# Designing a minibinder for 4-carboxymuconolactone decarboxylase

The target is 4-carboxymuconolactone decarboxylase from Actinomycetes.

Target sequence: MSATRKPIPKVAYAPMLGLETYVRARVDKRYSHLVQLRASALNQCVYCLAMHRRDAKKDGWSEEKISSTERWTDYKEQFSDEECAALELTDAVTRIHGEESVPDELWDRVERLHGEKGARNLLMAIVAINAWNRIGITTRLDPRSLSGVDDFDLGIRA

Starting binder sequence: NVEDLKNKDPKTLPEFVDVSNEVWDEIDKEKKKFKEGPSLETARKIVELFAIYFDLARKFAFSED

Co-folded model of the target and the binder:
């Protein structure tokens, strides 16, 4: 394991926590888990994966459901249309490379299934987890510092 | 309990994450109660829980390593 880096100053978390508050107040936990797990898997943030696998299990998600979410494109039949739209938006925004990354068809479908406000709240949730992923990866946050994480959460046992 | 949450003093990011999750679990319970039967008591408790969350966030953000 590479050495951890000094964390960002604690006061810098204040604006991050403001964004987190917005998302937690407006996005249902069902969709927060989907977005957080999938984005963290795409970015390979081991710290965020450990945290969100643990949290999803606390909310009653099975290890199979968590794993399927992380690799959702291989398991599309397990997800509703609303869930697929949220996961597809997560993929598109996480991999963003110019305006064509989120085509009109995708955005319009997310709006139809989640409403205008729901689509924008999902976007903010995706932005939030990607920001956390960047901090965690860049500063090499140690997932073993988290309380209550097991071998599955840590990615040691598939 | 709410009173126990008010007295928490999270010093690390993992500690804050844990206490934050506890506060939000309580907020979610109260929001469900309010949706099922709106009341002033439930509304006041939701406001109190948000105040607790922001105070905990303040304590964490300005704490020393």
């Amino acid at each position: 394991m590479s050495a951890t880096r000094k964390p960002i100053p604690k006061v810098a978390y204040a604006p991050m926590l403001g964004l987190e508050t917005y998302v937690r107040a407006r996005v249902d936990k069902r969709y927060s888990h989907l977005v957080q797990l999938r984005a963290s898997a795409l970015n390979q943030c081991v710290y965020c994966l450990a945290m969100h696998r643990r949290d999803a299990k606390k909310d009653g998600w099975s290890e199979e459901k968590i794993s399927s979410t992380e690799r959702w494109t291989d398991y599309k039949e397990q997800f509703s249309d609303e869930e697929c739209a949220a996961l597809e938006l997560t993929d598109a925004v996480t991999r963003i490379h110019g305006e064509e990354s989120v085509p009109d068809e995708l955005w319009d479908r997310v709006e139809r299934l989640h409403g205008e406000k729901g689509a924008r709240n999902l976007l903010m949730a995706i932005v939030a987890i990607n920001a956390w992923n960047r901090i965690g990866i860049t500063t090499r946050l140690d997932p073993r510092s988290l309380s209550g994480v097991d071998d599955f959460d840590l990615g040691i046992r598939a | 309990n709410v009173e126990d949450l008010k007295n928490k003093d999270p010093k690390t990011l993992p500690e804050f994450v844990d206490v934050s999750n506890e506060v939000w679990d309580e907020i979610d319970k109260e929001k469900k109660k309010f949706k099922e039967g709106p009341s002033l008591e439930t509304a006041r408790k939701i406001v109190e829980l948000f105040a607790i969350y922001f105070d905990l966030a303040r304590k964490f953000a300005f704490s020393e390593d």

All structures and binding effects described here are computed predictions, and none has been measured.

## The second helix and the C-terminal tail

The first variant, D18L, is predicted to be neutral. Asp18, on the binder's second helix, forms a salt bridge with target Arg54 and a hydrogen bond to target Ser147. Leucine only grazes them, while binder Asp65 picks up contacts with target Lys10. The aspartate's polar bonds may be worth little, or the tail may compensate. The starting design remains the parent sequence, the one on which new variants are built.

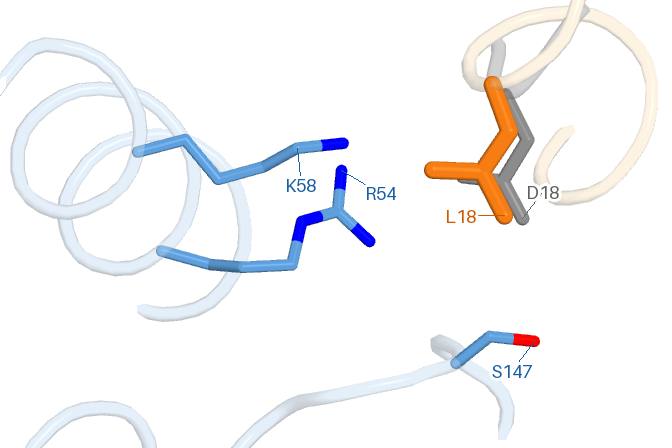
D18L near target Arg54, Lys58 and Ser147, with the old side chain in gray, the new one in orange and target residues in blue. Here and below, any dashes link polar atoms that lie close in one sampled model; the text goes by what most predictions agree on, which may be fewer bonds.

In the binder's tail, S63Q leaves predicted affinity about the same. Serine hydrogen-bonds to target Lys10, whereas glutamine rests against it, and the backbone bond from binder Glu64 to that lysine disappears. Packing seems a fair exchange for hydrogen bonding here, but the mutation is not kept.

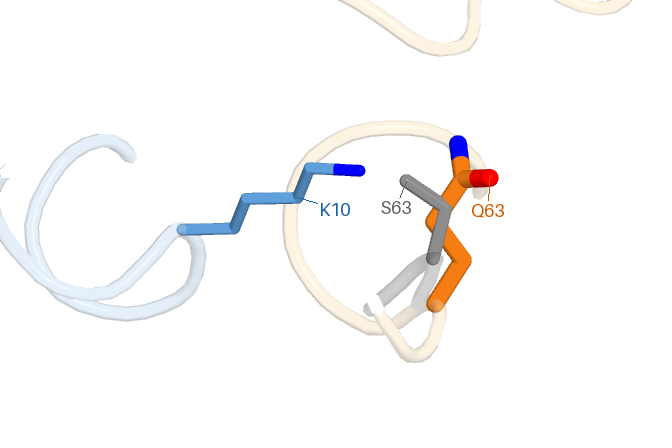
S63Q beside target Lys10.

## The surface around target Leu17

A57Y, on the binder's third helix, is also predicted to be neutral. Alanine hardly reaches target Leu17, while tyrosine lies against target Ala14, Leu17 and Gly18 and hydrogen-bonds to the backbone of Ala14 and Gly18. Binder Phe60 and Phe62 gain packing too. However, binder Ser63 and Glu64 lose their bonds to target Lys10, which may cancel the gains.

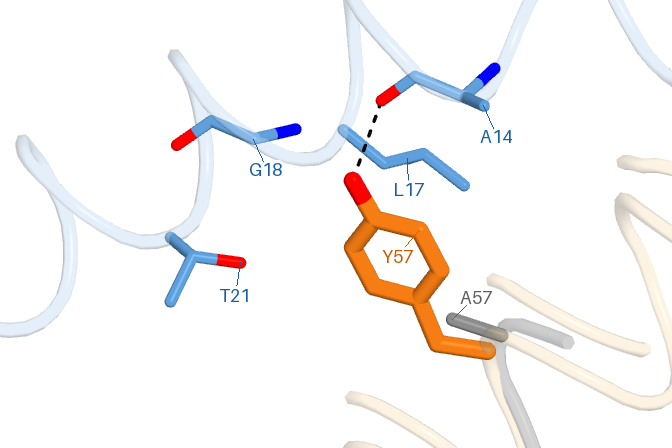
A57Y with target Ala14, Leu17, Gly18 and Thr21.

With L13K+F16S, predicted affinity falls. In the parent sequence, these second-helix residues make hydrophobic contacts, Leu13 with target Tyr13 and Phe16 with target Leu17. The variant cannot be placed reliably on the target. A charged side chain and a small polar one probably cover this surface poorly, though their effects cannot be separated.

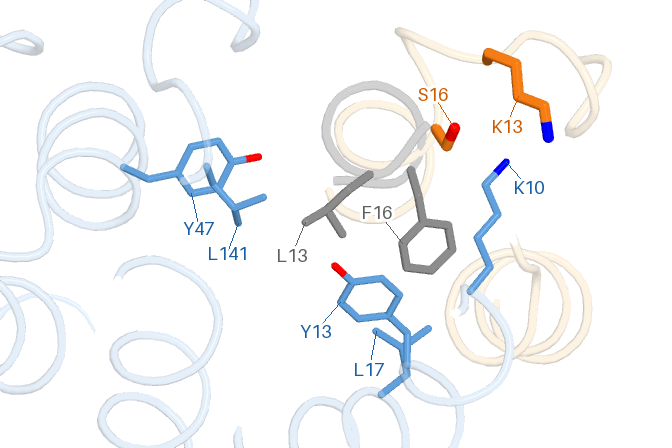
L13K+F16S laid onto the parent's pose, with target Lys10, Tyr13, Leu17, Tyr47 and Leu141.

F16V alone is expected to reduce affinity. Again, no dependable bound structure emerges. Valine is hydrophobic but much shorter than phenylalanine, which suggests that binder position 16 needs enough bulk to reach target Leu17.

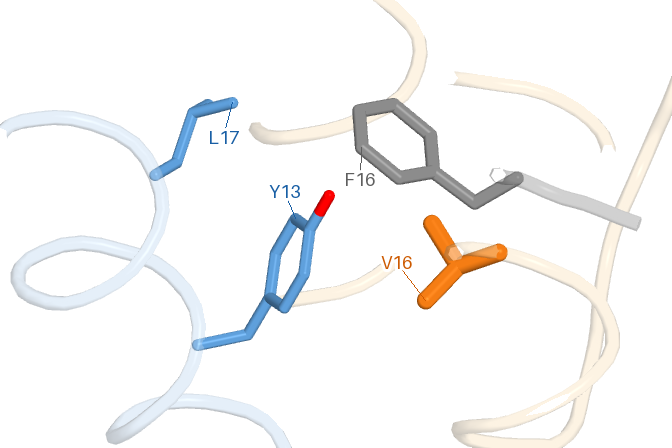
F16V near target Tyr13 and Leu17.

The pair F16Y+F60Y is predicted to be deleterious. In the parent, binder Phe16 covers target Leu17 and Phe60 sits against target Lys10 and Tyr13, but the variant's binding geometry is uncertain. Each mutation adds only a hydroxyl, which can be costly to bury without a partner. Either or both could be responsible.

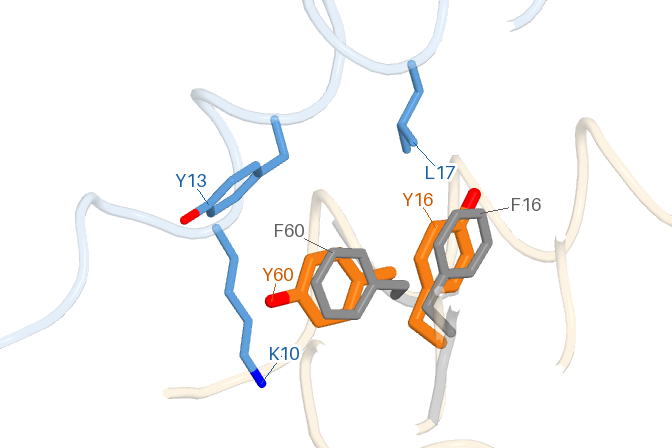
F16Y+F60Y with target Lys10, Tyr13 and Leu17.

A57L makes no real difference to predicted affinity. Leucine packs against target Ala14 and Leu17 where alanine scarcely made contact, and binder Phe60 also reaches that leucine. With neither tyrosine nor leucine helping, extra bulk at position 57 appears tolerated but unnecessary. The parent sequence is still the starting design.

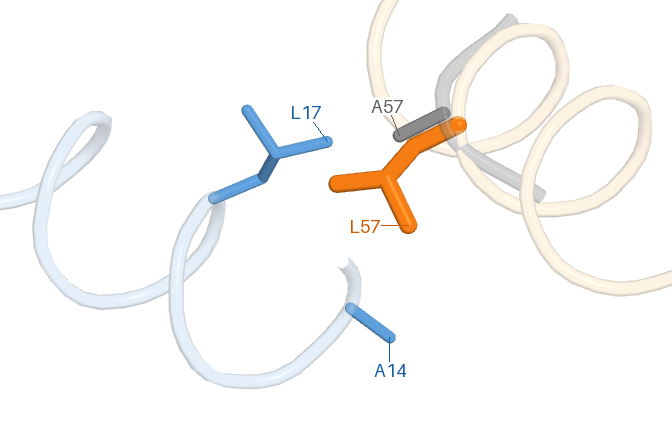
A57L beside target Ala14 and Leu17.

## Target Tyr47 and Met51

V17Q is predicted to boost binding. Valine, on the binder's second helix, leans against target Met51. Glutamine keeps that contact and adds a hydrogen bond to target Tyr47, while binder Leu13 gains packing with target Trp132. Glutamine probably suits the site because its methylene groups can pack while its amide reaches a polar partner. This variant becomes the parent sequence.

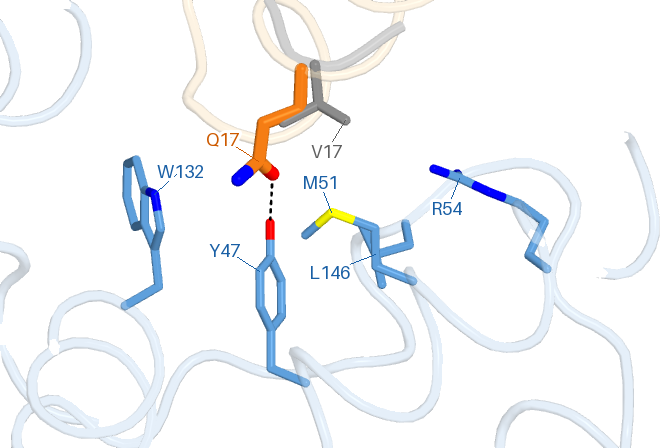
V17Q among target Tyr47, Met51, Arg54, Trp132 and Leu146.

## The end of the third helix

Predicted affinity falls sharply with A61P. Binder Ala61 makes a backbone-to-backbone hydrogen bond with target Val11, and the proline variant yields no trustworthy complex. Proline lacks a backbone amide hydrogen and restricts the chain's geometry, so it may distort the end of the helix.

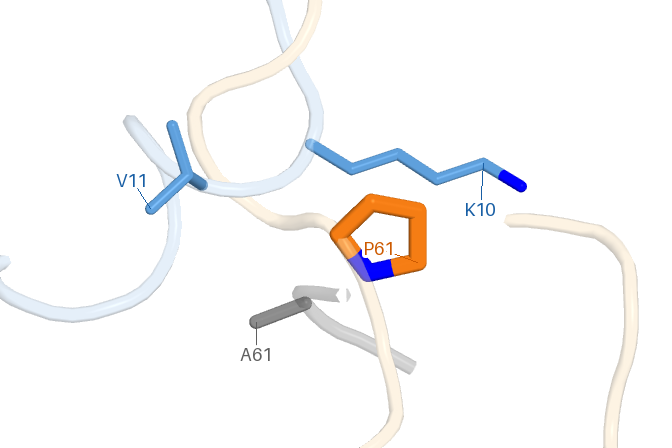
A61P laid onto the parent's pose, near target Lys10 and Val11.

At the same position, A61L is expected to enhance affinity. Leucine trades the bond with target Val11 for packing against target Tyr13, Ala14 and Leu17. This hydrophobic contact apparently also outweighs a lost salt bridge between binder Asp28 and target Lys29. Since the Val11 bond is replaceable, its loss may not be the whole explanation for proline's effect. A61L joins V17Q in the parent sequence.

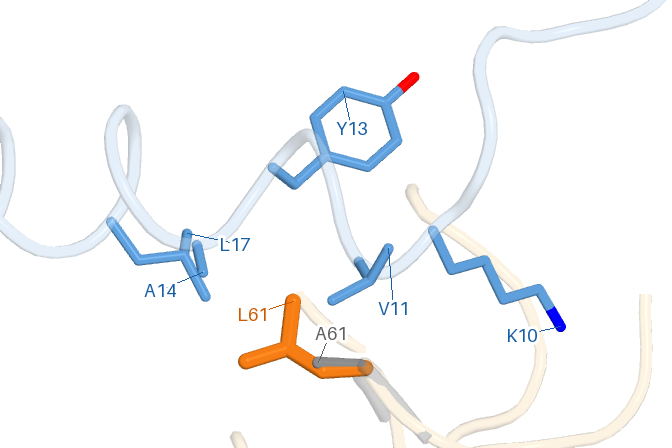
A61L with target Lys10, Val11, Tyr13, Ala14 and Leu17.

## The charged patch at target Arg24 and Asp55

N21T is predicted to diminish binding. Asn21, on the binder's second helix, hydrogen-bonds to target Arg24 and Asp55, a task that suits an amide able to both accept and donate. The shorter threonine only brushes this patch, and new contacts from binder Pro14, Gln17 and Asp18 do not appear to compensate.

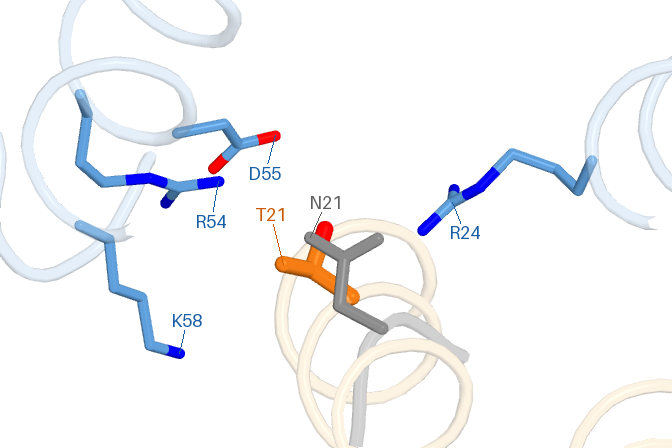
N21T facing target Arg24, Arg54, Asp55 and Lys58.

Predicted affinity also falls with N21L. Leucine touches target Asp55, but its side chain cannot form asparagine's hydrogen bonds, and binder Trp24 and Lys31 lose their contacts with target Ala25. Taken with threonine, this suggests that the site needs both reach and polarity. Asn21 stays in the binder.

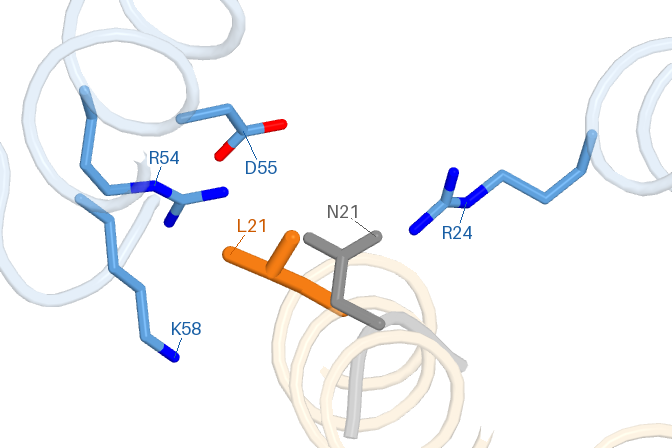
N21L facing target Arg24, Arg54, Asp55 and Lys58.

## The tail beside target Lys10

E64P is predicted to be beneficial. Proline preserves this position's backbone hydrogen bond to target Lys10, and binder Asp65 gains a bond to that lysine's backbone. Farther away, binder Asp25 forms a salt bridge with target Lys58. Unlike helical position 61, this position lies in a loop, where proline may steady a useful conformation. E64P is carried forward in the parent sequence.

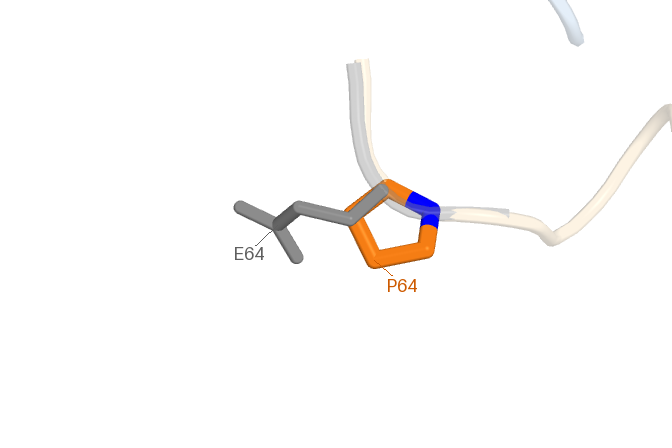
E64P, with no target residue close enough to be drawn.

## Along the second helix and beyond the contact face

W24D is expected to reduce affinity greatly. Binder Trp24 spreads across target Thr21, Arg24 and Ala25. Aspartate gives up that packing for a salt bridge with target Lys29, and hydrogen bonds vanish from binder Asn21 to target Arg24 and from binder Tyr53 to target Thr21. The broad ring probably both buries surface and helps position its neighbors.

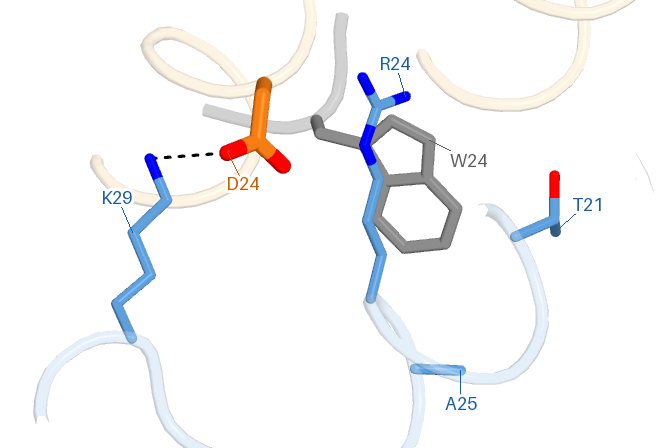
W24D with target Thr21, Arg24, Ala25 and Lys29.

L13F+V47E is predicted to be strongly deleterious. The contacts do not explain why: binder Phe13 meets target Tyr13 and Trp132 just as leucine does, and binder position 47, on the third helix, has no consistent target contact in either form. Crowding by the ring or an unfavorable new charge is possible, but neither mutation is tested alone.

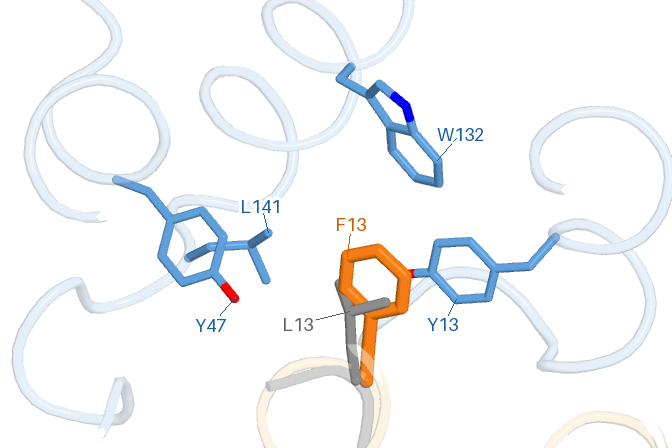
L13F among target Tyr13, Tyr47, Trp132 and Leu141.

With F16W, predicted affinity holds steady. Tryptophan covers target Leu17 as phenylalanine does, although the salt bridge from binder Asp25 to target Lys58 is lost. The result fits a need for a large hydrophobic side chain here, with no reward for further size. The parent sequence keeps Phe16.

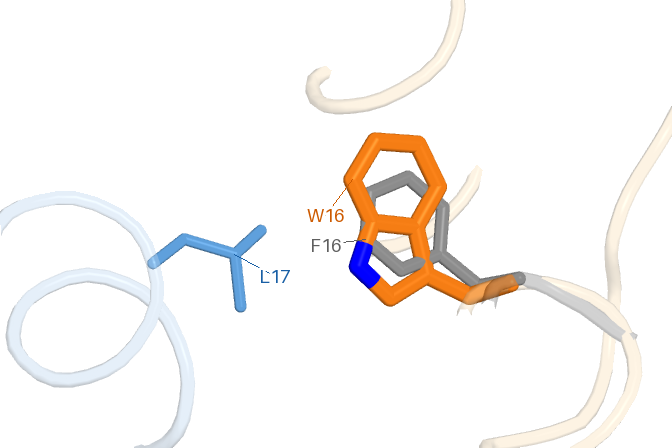
F16W beside target Leu17.

K8A, in a loop ahead of the binder's second helix, is predicted to diminish binding. Neither lysine nor alanine makes lasting contact with the target, so the interface offers no explanation. An effect on the binder's own shape or charge is possible.

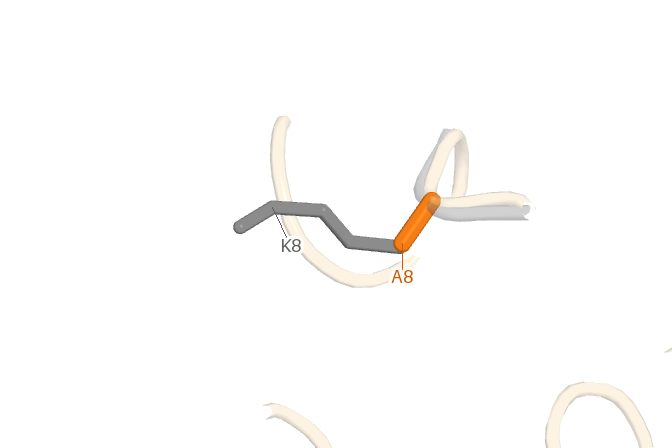
K8A, with no target residue near enough to show.

N21T, now on the parent sequence containing Pro64, is again expected to reduce affinity. The hydrogen bonds to target Arg24 and Asp55 are lost as before, despite gains for binder Pro14 and Asp18. The same result in a second background strengthens the case for asparagine.

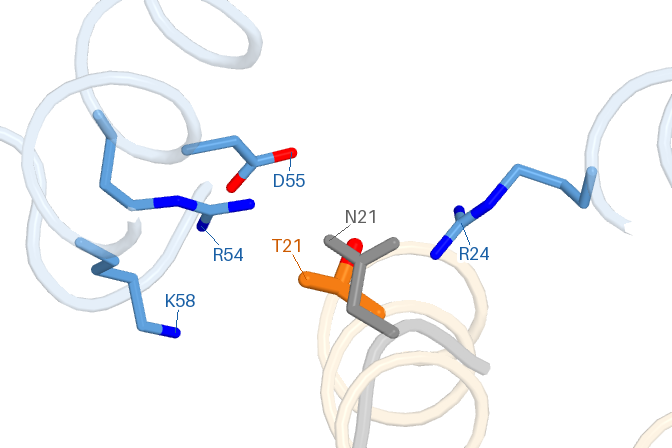
N21T near target Arg24, Arg54, Asp55 and Lys58.

With D18L+V47K, predicted affinity rises, and both mutations are kept. Binder Leu18 gives up the polar bonds to target Arg54 and Ser147, binder Lys47 makes no stable contact, and binder Pro14 gains packing against target Tyr47. That packing also appears in poorer variants, so the contacts explain little. D18L alone is neutral in the starting design, which hints at a role for V47K or the binder's less negative charge, but the background differs and neither mutation can take sole credit.

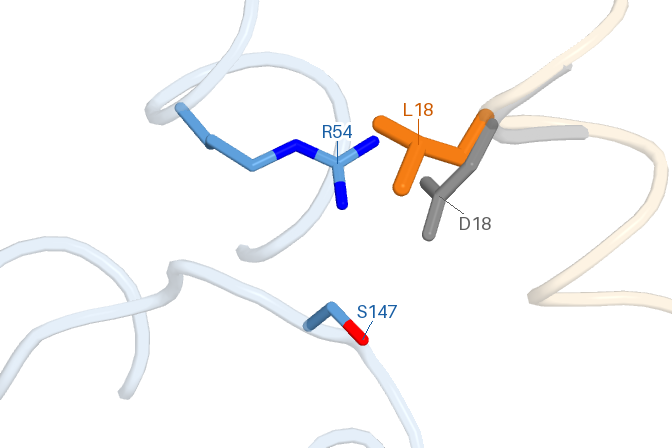
D18L beside target Arg54 and Ser147.

## The whole interface

The best design carries V17Q+D18L+V47K+A61L+E64P. It is predicted to bind far better than the starting design, and its interface is modelled with confidence.

Final binder sequence: NVEDLKNKDPKTLPEFQLVSNEVWDEIDKEKKKFKEGPSLETARKIKELFAIYFDLARKFLFSPD

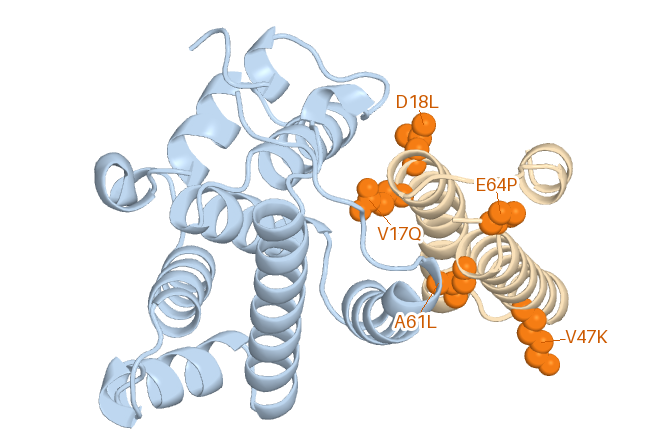
The final complex, with the target in pale blue, the binder in pale orange and side chains that differ from the start as orange spheres.

The predictions favor a binder that covers target Tyr13, Ala14 and Leu17 with hydrophobic side chains. Leucine suits binder position 61 and phenylalanine or tryptophan suits position 16. Binder Leu13 and Phe60 complete this surface, though they are only mutated alongside other residues. Binder Trp24 supplies a broad ring over target Thr21, Arg24 and Ala25 that a salt bridge does not replace.

At the polar sites, the predictions favor amides: binder Gln17 for target Tyr47, and binder Asn21 for target Arg24 and Asp55. They also favor proline at binder position 64, in the tail that holds target Lys10, along with binder Lys8 and the pairing of Leu18 with Lys47, whose roles remain unclear.

In the binder, the predictions argue against proline at helical position 61, a small side chain at 16, threonine or leucine at 21 and aspartate at 24, as well as the combinations L13K+F16S, F16Y+F60Y and L13F+V47E. Extra bulk at position 57 adds contacts without raising predicted affinity, so the fit of each side chain to its patch appears to matter more than contact alone.